Designing a nanobody against a DUF4440 domain-containing protein

The target is a DUF4440 domain-containing protein: MTEITDDLPARLLHEEHAGWKAILDGRGGEHYQRSMTRDALMVVEGATLGRDEILARFRATPPWESYELHEPAVIRLGDRAGIVVYRAVARRGDDTANLRMSTTYVYDDGAWHVAAHQQTPA

The starting nanobody is: QVQLAESGGGLVQAGGSLRLSCAASGRTDSIFYMGWFRQAPGKERDFVAGIVIPEGFKYYADSVKGRFTITRDNYKNTLYLQMDSLKPEDTAVYYCKGLMDDDDDDDPLAVWGQGTLVTVSS

Folding the sequences together gives this model.
Amino acid sequence: MTEITDDLPARLLHEEHAGWKAILDGRGGEHYQRSMTRDALMVVEGATLGRDEILARFRATPPWESYELHEPAVIRLGDRAGIVVYRAVARRGDDTANLRMSTTYVYDDGAWHVAAHQQTPA
Amino acid sequence: QVQLAESGGGLVQAGGSLRLSCAASGRTDSIFYMGWFRQAPGKERDFVAGIVIPEGFKYYADSVKGRFTITRDNYKNTLYLQMDSLKPEDTAVYYCKGLMDDDDDDDPLAVWGQGTLVTVSS
């Protein structure tokens, strides 16, 4: 039994929650600087962002104050990769975001890393 | 400090049914996953079914899909495994596993029960 277990869906959802909790604490940039792969890409409405632009956005954006994950699912891509899919509701003051999300994780060097993330308006 | 206690194992004829229970006690509010594993004599411990908490996403090993159903009672902090259409190949010690978020560590903390024996006779 390796560090990767048959409970992969739970592990990847836990990793996704860890990222959200870091965002709430204002540590999103620090978290994703460690967890993104070198070639990580984020796809948003109208743009594809590389690693440096993703990190810059964390520095420039006020943190979310709360979040909820709805309708979660995990697609297993073998033993060392998977995709987390869900709908996020996030709030900051009077702002509410309702987004459909996917995050692709790969296991490398003893840790799970974000290789790709996509979000669209729900 | 979470403790898990399994019950409901026993002897049953092929084609029969059993319901296993796993009671969680202690500081259960940090549990984000509970699951069932089984170990037949001389074999490795194999995944059976899991549920992600609080979202309720359920997943099953291929060998038990359509025959086993995992459920959880939030009020009693109890995980169940309904096992229908049992086969001699299902004979094993069944273990309950929990994963907890540990505020002091990046890796989740795993807790196991002591196991309950299920014997399926031909």

All structures and binding outcomes here are computer predictions rather than measurements.

1. What is the predicted effect on binding when the nanobody takes Glu55Met/Lys97Asn? A net loss. In the parent sequence, binder Glu55 in CDR2 hydrogen-bonds to target His17, and binder Lys97 in CDR3 forms a salt bridge with target Asp7. The variant cannot be placed reliably, but losing either charged partner could explain the result.

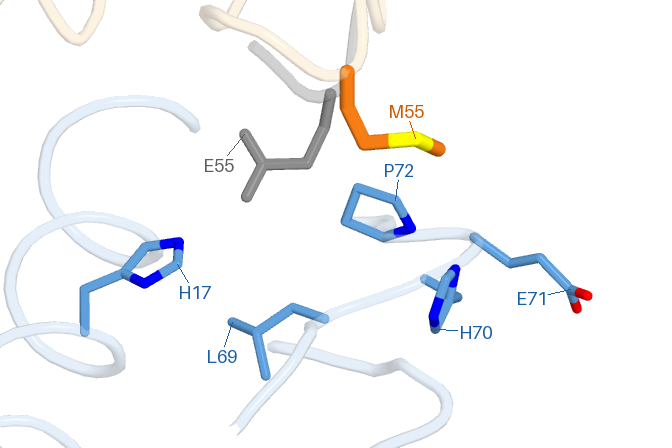
Glu55Met is overlaid on the parent pose near target His17 and Pro72, with the old side chain gray, the new one orange and target residues blue. Here and below, any dashes link polar atoms that lie close in one sampled model; the text follows the consensus of the predictions, so the two can differ.

2. Might the Tyr59Asp/Asp107Asn variant be expected to bind more poorly? Yes, poorer binding is expected. Binder Tyr59 in CDR2 rests against target Pro9, while binder Asp107 only grazes target Arg11. The new contacts are uncertain, though a small acid seems a poor substitute for a ring lying on proline.

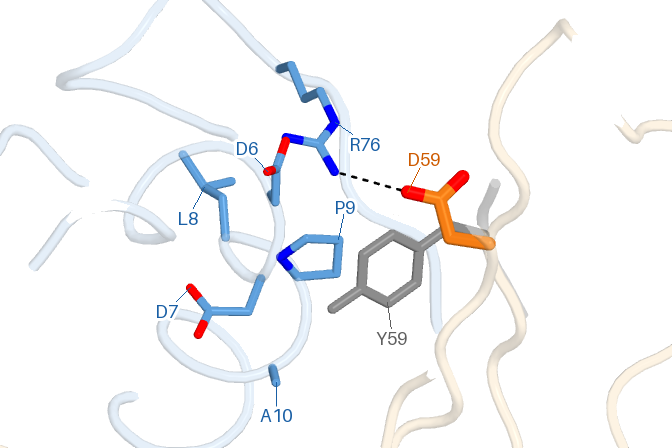
Tyr59Asp is shown with target Asp6, Asp7 and Pro9.

3. Does Ile31Leu/Val52Ile make this a weaker binder in the model? Yes, weaker. Binder Ile31 has no lasting contact, whereas Val52 in CDR2 sits against Ala10 and Leu13 of the target helix. No dependable pose emerges, but isoleucine's extra carbon may crowd that spot.

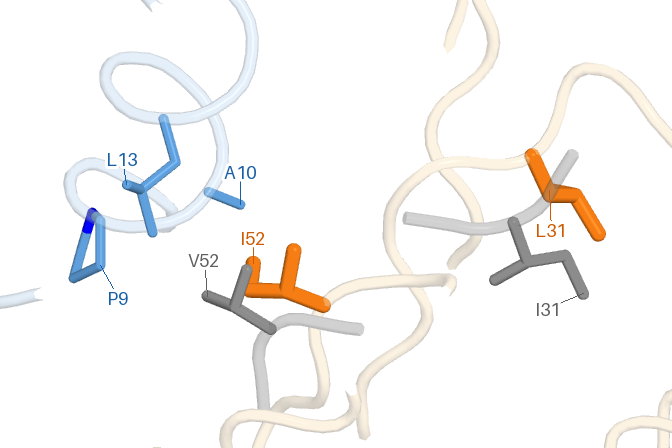
Ile31Leu/Val52Ile is shown with target Pro9, Ala10 and Leu13.

4. Suppose Leu99Gln/Asp107Glu were present. Would predicted binding be poorer? Yes, poorer. Binder Leu99 in CDR3 lies against target Asp7, while binder Asp107 is peripheral. Polar glutamine may cover that surface less well than leucine, although the variant's placement is unresolved.

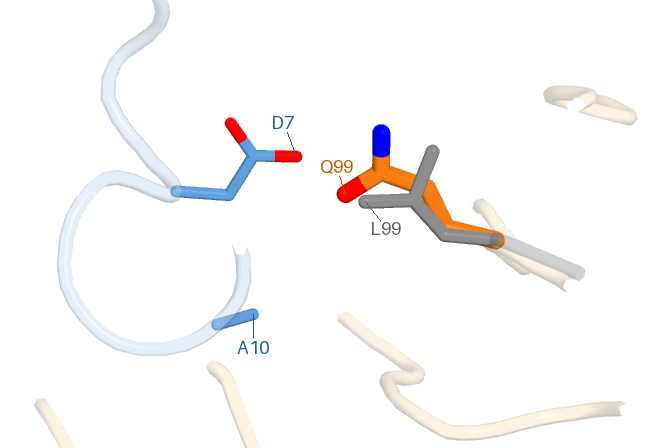
Leu99Gln is overlaid on the parent pose near target Asp7 and Ala10.

5. In the model, does Phe32Ser/Asp101Glu tighten or loosen the complex? It loosens it. Binder Phe32 in CDR1 covers target Ala10 and His14, and binder Asp101 just reaches that histidine. The new geometry is uncertain, but serine probably cannot replace the ring's broad nonpolar surface.

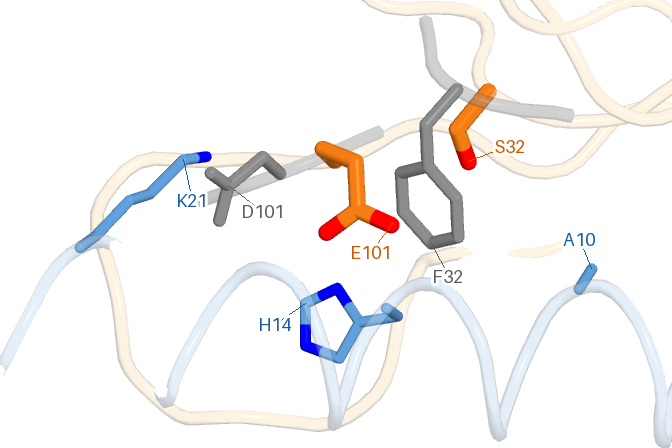
Phe32Ser/Asp101Glu is shown with target Ala10, His14 and Lys21.

6. What is the predicted net effect of Tyr33Asn/Asp101Asn? A loss in binding, with no trustworthy pose. Binder Tyr33 in CDR1 leans on target Asp7 and Ala10, and asparagine may be too short to do likewise. Removing the binder's charge beside target His14 could also contribute.

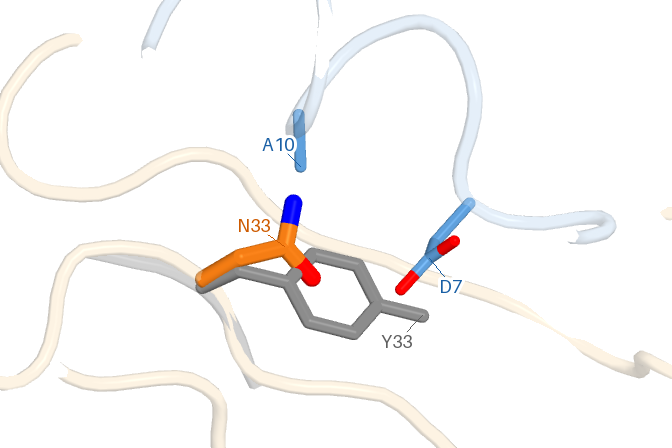
Tyr33Asn is overlaid on the parent pose near target Asp7 and Ala10.

7. Might Glu55Lys/Tyr59Ser be expected to bind more poorly? Yes, it should bind less well. Target His17 loses its hydrogen-bond acceptor, and target Pro9 loses its aromatic neighbor. Either could matter, and the model offers no firm arrangement to distinguish them.

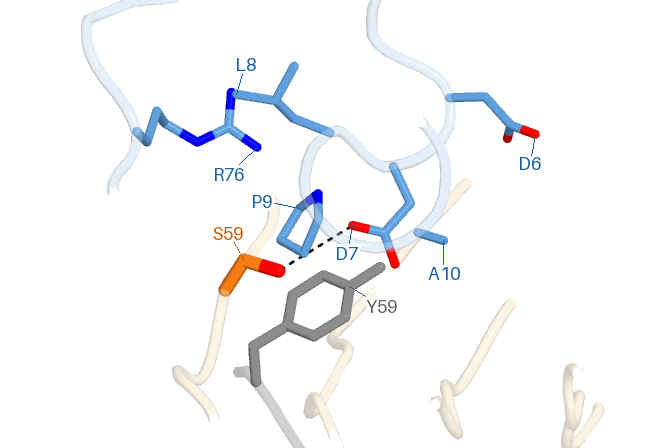
Tyr59Ser is shown with target Asp6, Pro9 and Arg76.

8. Does Glu55Asp/Phe57Leu make this a weaker binder? No, a stronger one is predicted, and it becomes the parent sequence. Binder Asp55 keeps the hydrogen bond to target His17 and nestles against Leu13 and His17 instead of Pro72. Binder Phe57 lies on target Pro9, Pro72 and Ala73, whereas its leucine replacement only skims Pro9, Leu13, Pro72 and Val74. Binder Val52 also gains contact with target Pro9, so perhaps the two smaller side chains let CDR2 settle closer to the helix.

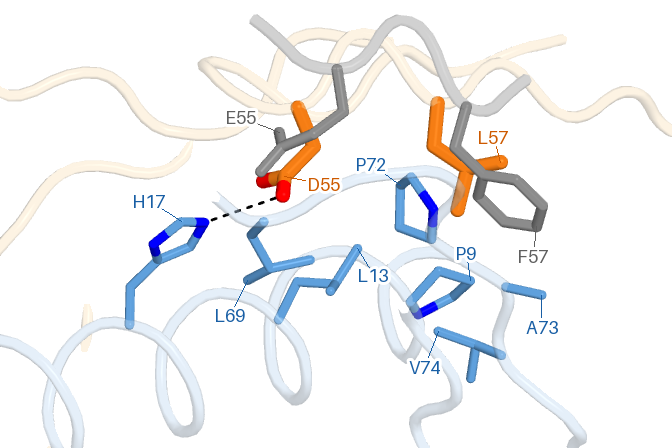
Glu55Asp/Phe57Leu is shown with target Pro9, Leu13, His17 and Pro72.

9. Suppose Val52Trp/Tyr59Asp were present. Would predicted binding be poorer? Yes, far poorer. In the parent sequence, Val52 fits against target Pro9, Ala10 and Leu13, and binder Tyr59 both touches target Pro9 and hydrogen-bonds to the backbone of target Asp6. The variant has no reliable pose, but tryptophan is probably too bulky and aspartate too short.

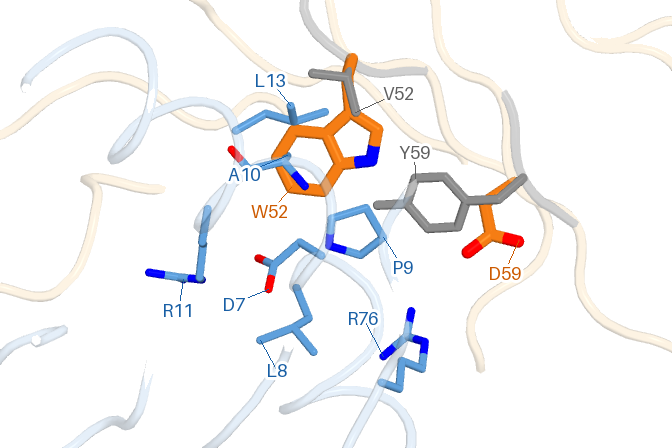
Val52Trp/Tyr59Asp is overlaid on the parent pose near target Pro9, Ala10 and Leu13.

10. Does Asp101Thr/Pro108His tighten or loosen the modelled complex? It loosens it. Binder His108 hydrogen-bonds to target Arg11, which the proline only brushes, and also meets target His14. However, binder Thr101 touches that histidine without the hydrogen bond that aspartate makes. Binder Tyr59 also loses its backbone bond, and binder Asp55 its packing against target His17. These losses apparently outweigh the new contacts.

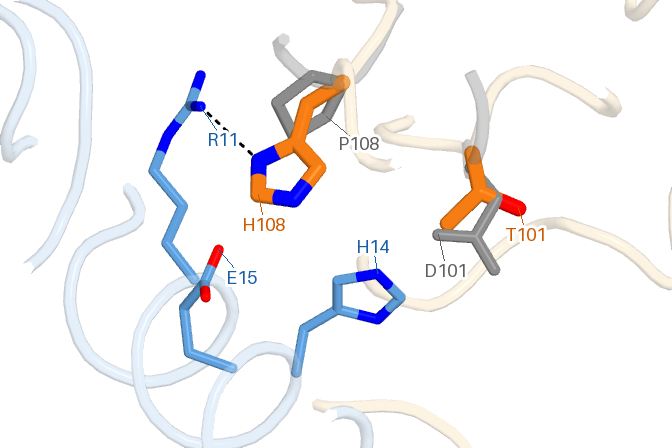
Asp101Thr/Pro108His is shown with target Arg11, His14 and Glu15.

11. What is the net effect of Tyr33Val/Asp101Ser on computed binding? A large loss. The edits remove the binder's ring over target Asp7 and Ala10 and the carboxylate bonded to target His14. Both replacements may fall short of their partners, though their positions are uncertain.

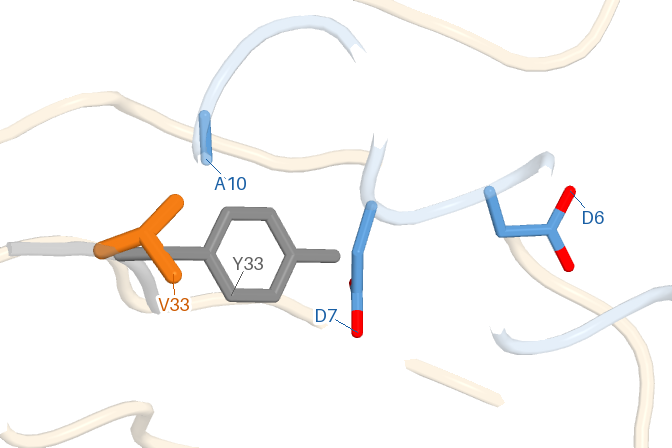
Tyr33Val is shown with target Asp6, Asp7 and Ala10.

12. Might Tyr33Asn/Pro54Tyr be expected to bind more poorly? Yes, much more poorly, and no clear pose emerges. Target Asp7 and Ala10 again lose their aromatic cover, a likely cost. Binder Pro54 scarcely meets target His17, but replacing a rigid proline could also reshape CDR2.

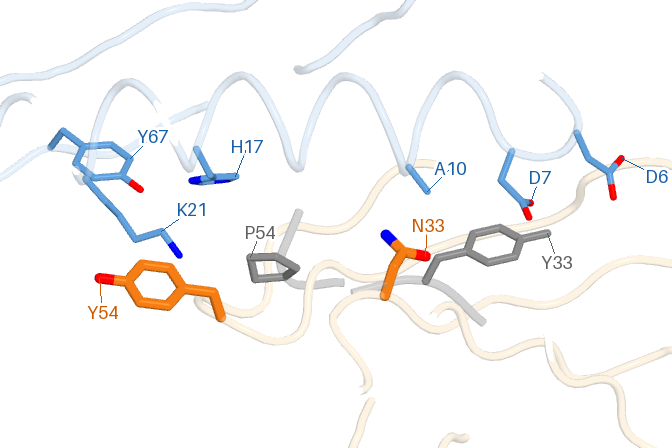
Tyr33Asn/Pro54Tyr is shown with target Asp7, Ala10 and His17.

13. Does Asp55Ser/Leu99Thr make this a weaker binder in the model? Yes, far weaker. In the parent sequence, Asp55 bonds to target His17, and binder Leu99 spans target Asp7 and Arg11. The new contacts cannot be assigned, but shortening both side chains plausibly weakens the hold at two points along the helix.

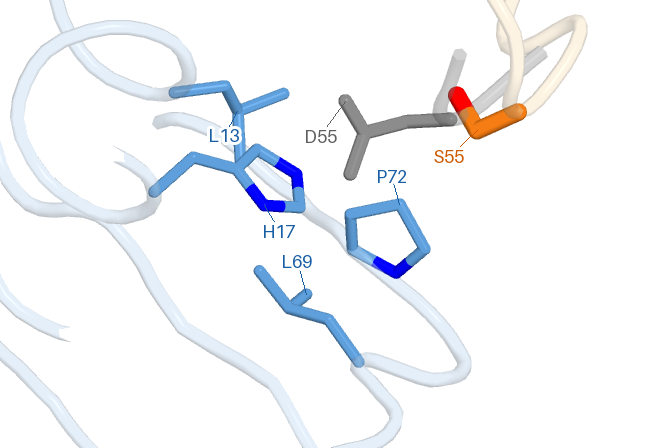
Asp55Ser is overlaid on the parent pose near target Leu13 and His17.

14. Suppose Tyr59Asn/Asp101Gln were present. Would this become a poorer binder? Yes, a much poorer one is predicted, with no settled pose. Amides can hydrogen-bond, but asparagine probably lacks tyrosine's reach to target Asp6 and Pro9, and neutral glutamine may suit target His14 less well than aspartate.

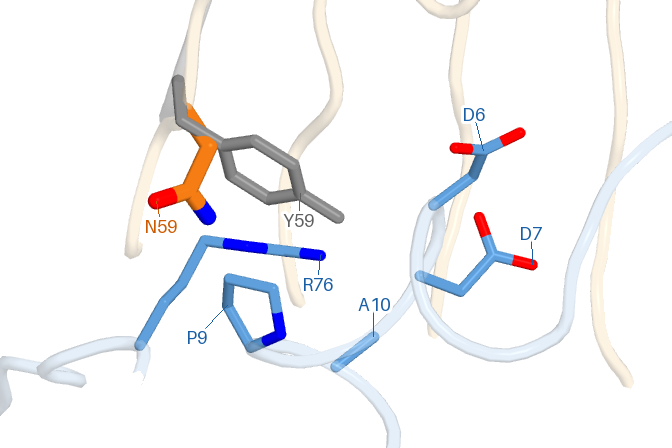
Tyr59Asn is shown with target Asp6, Pro9 and Arg76.

15. In the model, does Val52Thr/Asp107Glu tighten or loosen the complex? It tightens it, and both edits enter the parent sequence. Binder Thr52, similar in shape to valine, keeps the contacts with target Pro9, Ala10 and Leu13. Binder residue 107 goes from grazing target Gly110 to having no persistent partner. These contacts do not explain the gain.

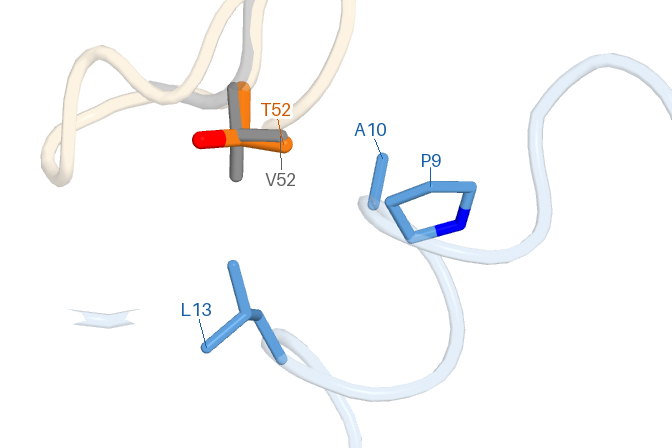
Val52Thr is shown with target Pro9, Ala10 and Leu13.

16. What is the predicted net effect of Asp55Leu/Pro108Thr? A large loss in binding. Leucine cannot form aspartate's hydrogen bond to target His17, and binder Pro108, which now rests on target Arg11, is also gone. The pose is uncertain, but the result fits a preference for an acid at binder position 55.

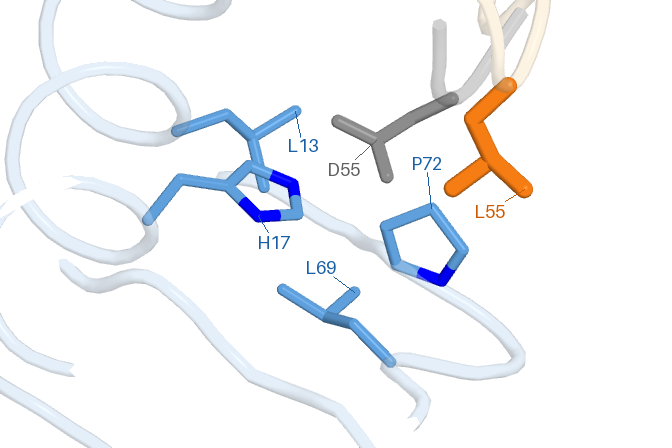
Asp55Leu is overlaid on the parent pose near target Leu13 and His17.

17. Might Met100Arg/Ala110Glu be expected to bind more poorly? No, it should bind better, and both edits are kept. Neither old residue nor the new arginine steadily touches the target, and binder Glu110 brings a like charge near target Asp7. Elsewhere, binder Tyr33 gains contact with target Asp6, and binder Asp101 regains its hydrogen bond to target His14. The benefit may be indirect, through the shape of CDR3.

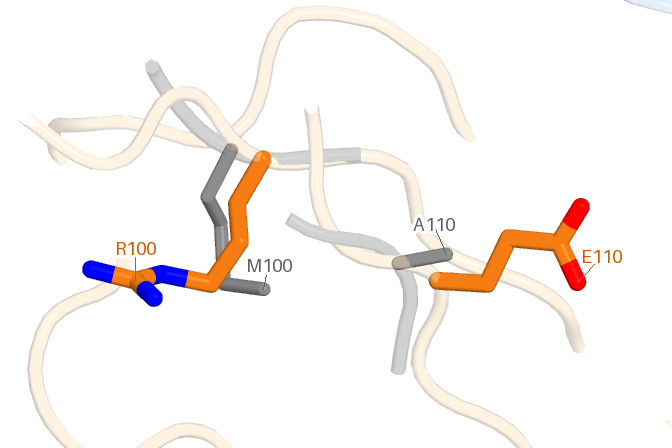
Met100Arg/Ala110Glu is shown with no target residue close enough to draw.

The best design carries Val52Thr/Glu55Asp/Phe57Leu/Met100Arg/Asp107Glu/Ala110Glu, has a confidently modelled interface and is predicted to bind far better than the start: QVQLAESGGGLVQAGGSLRLSCAASGRTDSIFYMGWFRQAPGKERDFVAGITIPDGLKYYADSVKGRFTITRDNYKNTLYLQMDSLKPEDTAVYYCKGLRDDDDDDEPLEVWGQGTLVTVSS

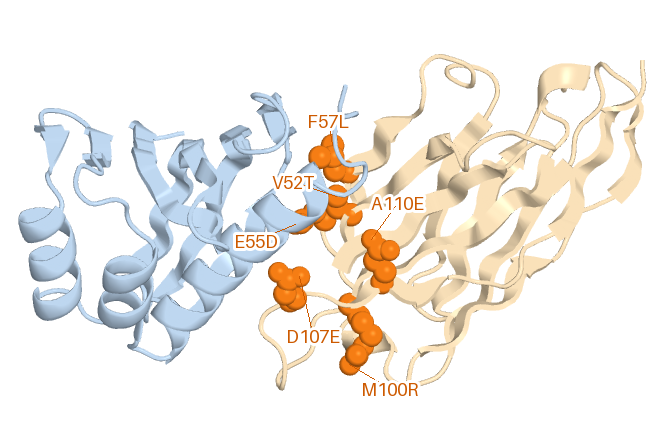
The final complex shows the target in pale blue, the binder in pale orange and the changed side chains as orange spheres.

What, then, does this target want? The predictions favor covering its surface from Asp6 to His17 with aromatic rings at binder positions 32, 33 and 59 and leucine at 99, while framework Phe37 and Phe47 meet target Asp6. They favor aspartates at binder positions 55 and 101, facing target His17 and His14 respectively, and binder Lys97 paired with target Asp6 and Asp7. Binder position 52 appears to suit a compact side chain such as threonine, and leucine serves at 57, against target Leu13, Ala73 and Val74.

The predictions disfavor enlarging binder residue 52, shrinking the rings at 32, 33 and 59, making 99 polar, or removing the charges at 55, 97 and 101. Because every variant pairs two edits, each preference at a single position remains an inference.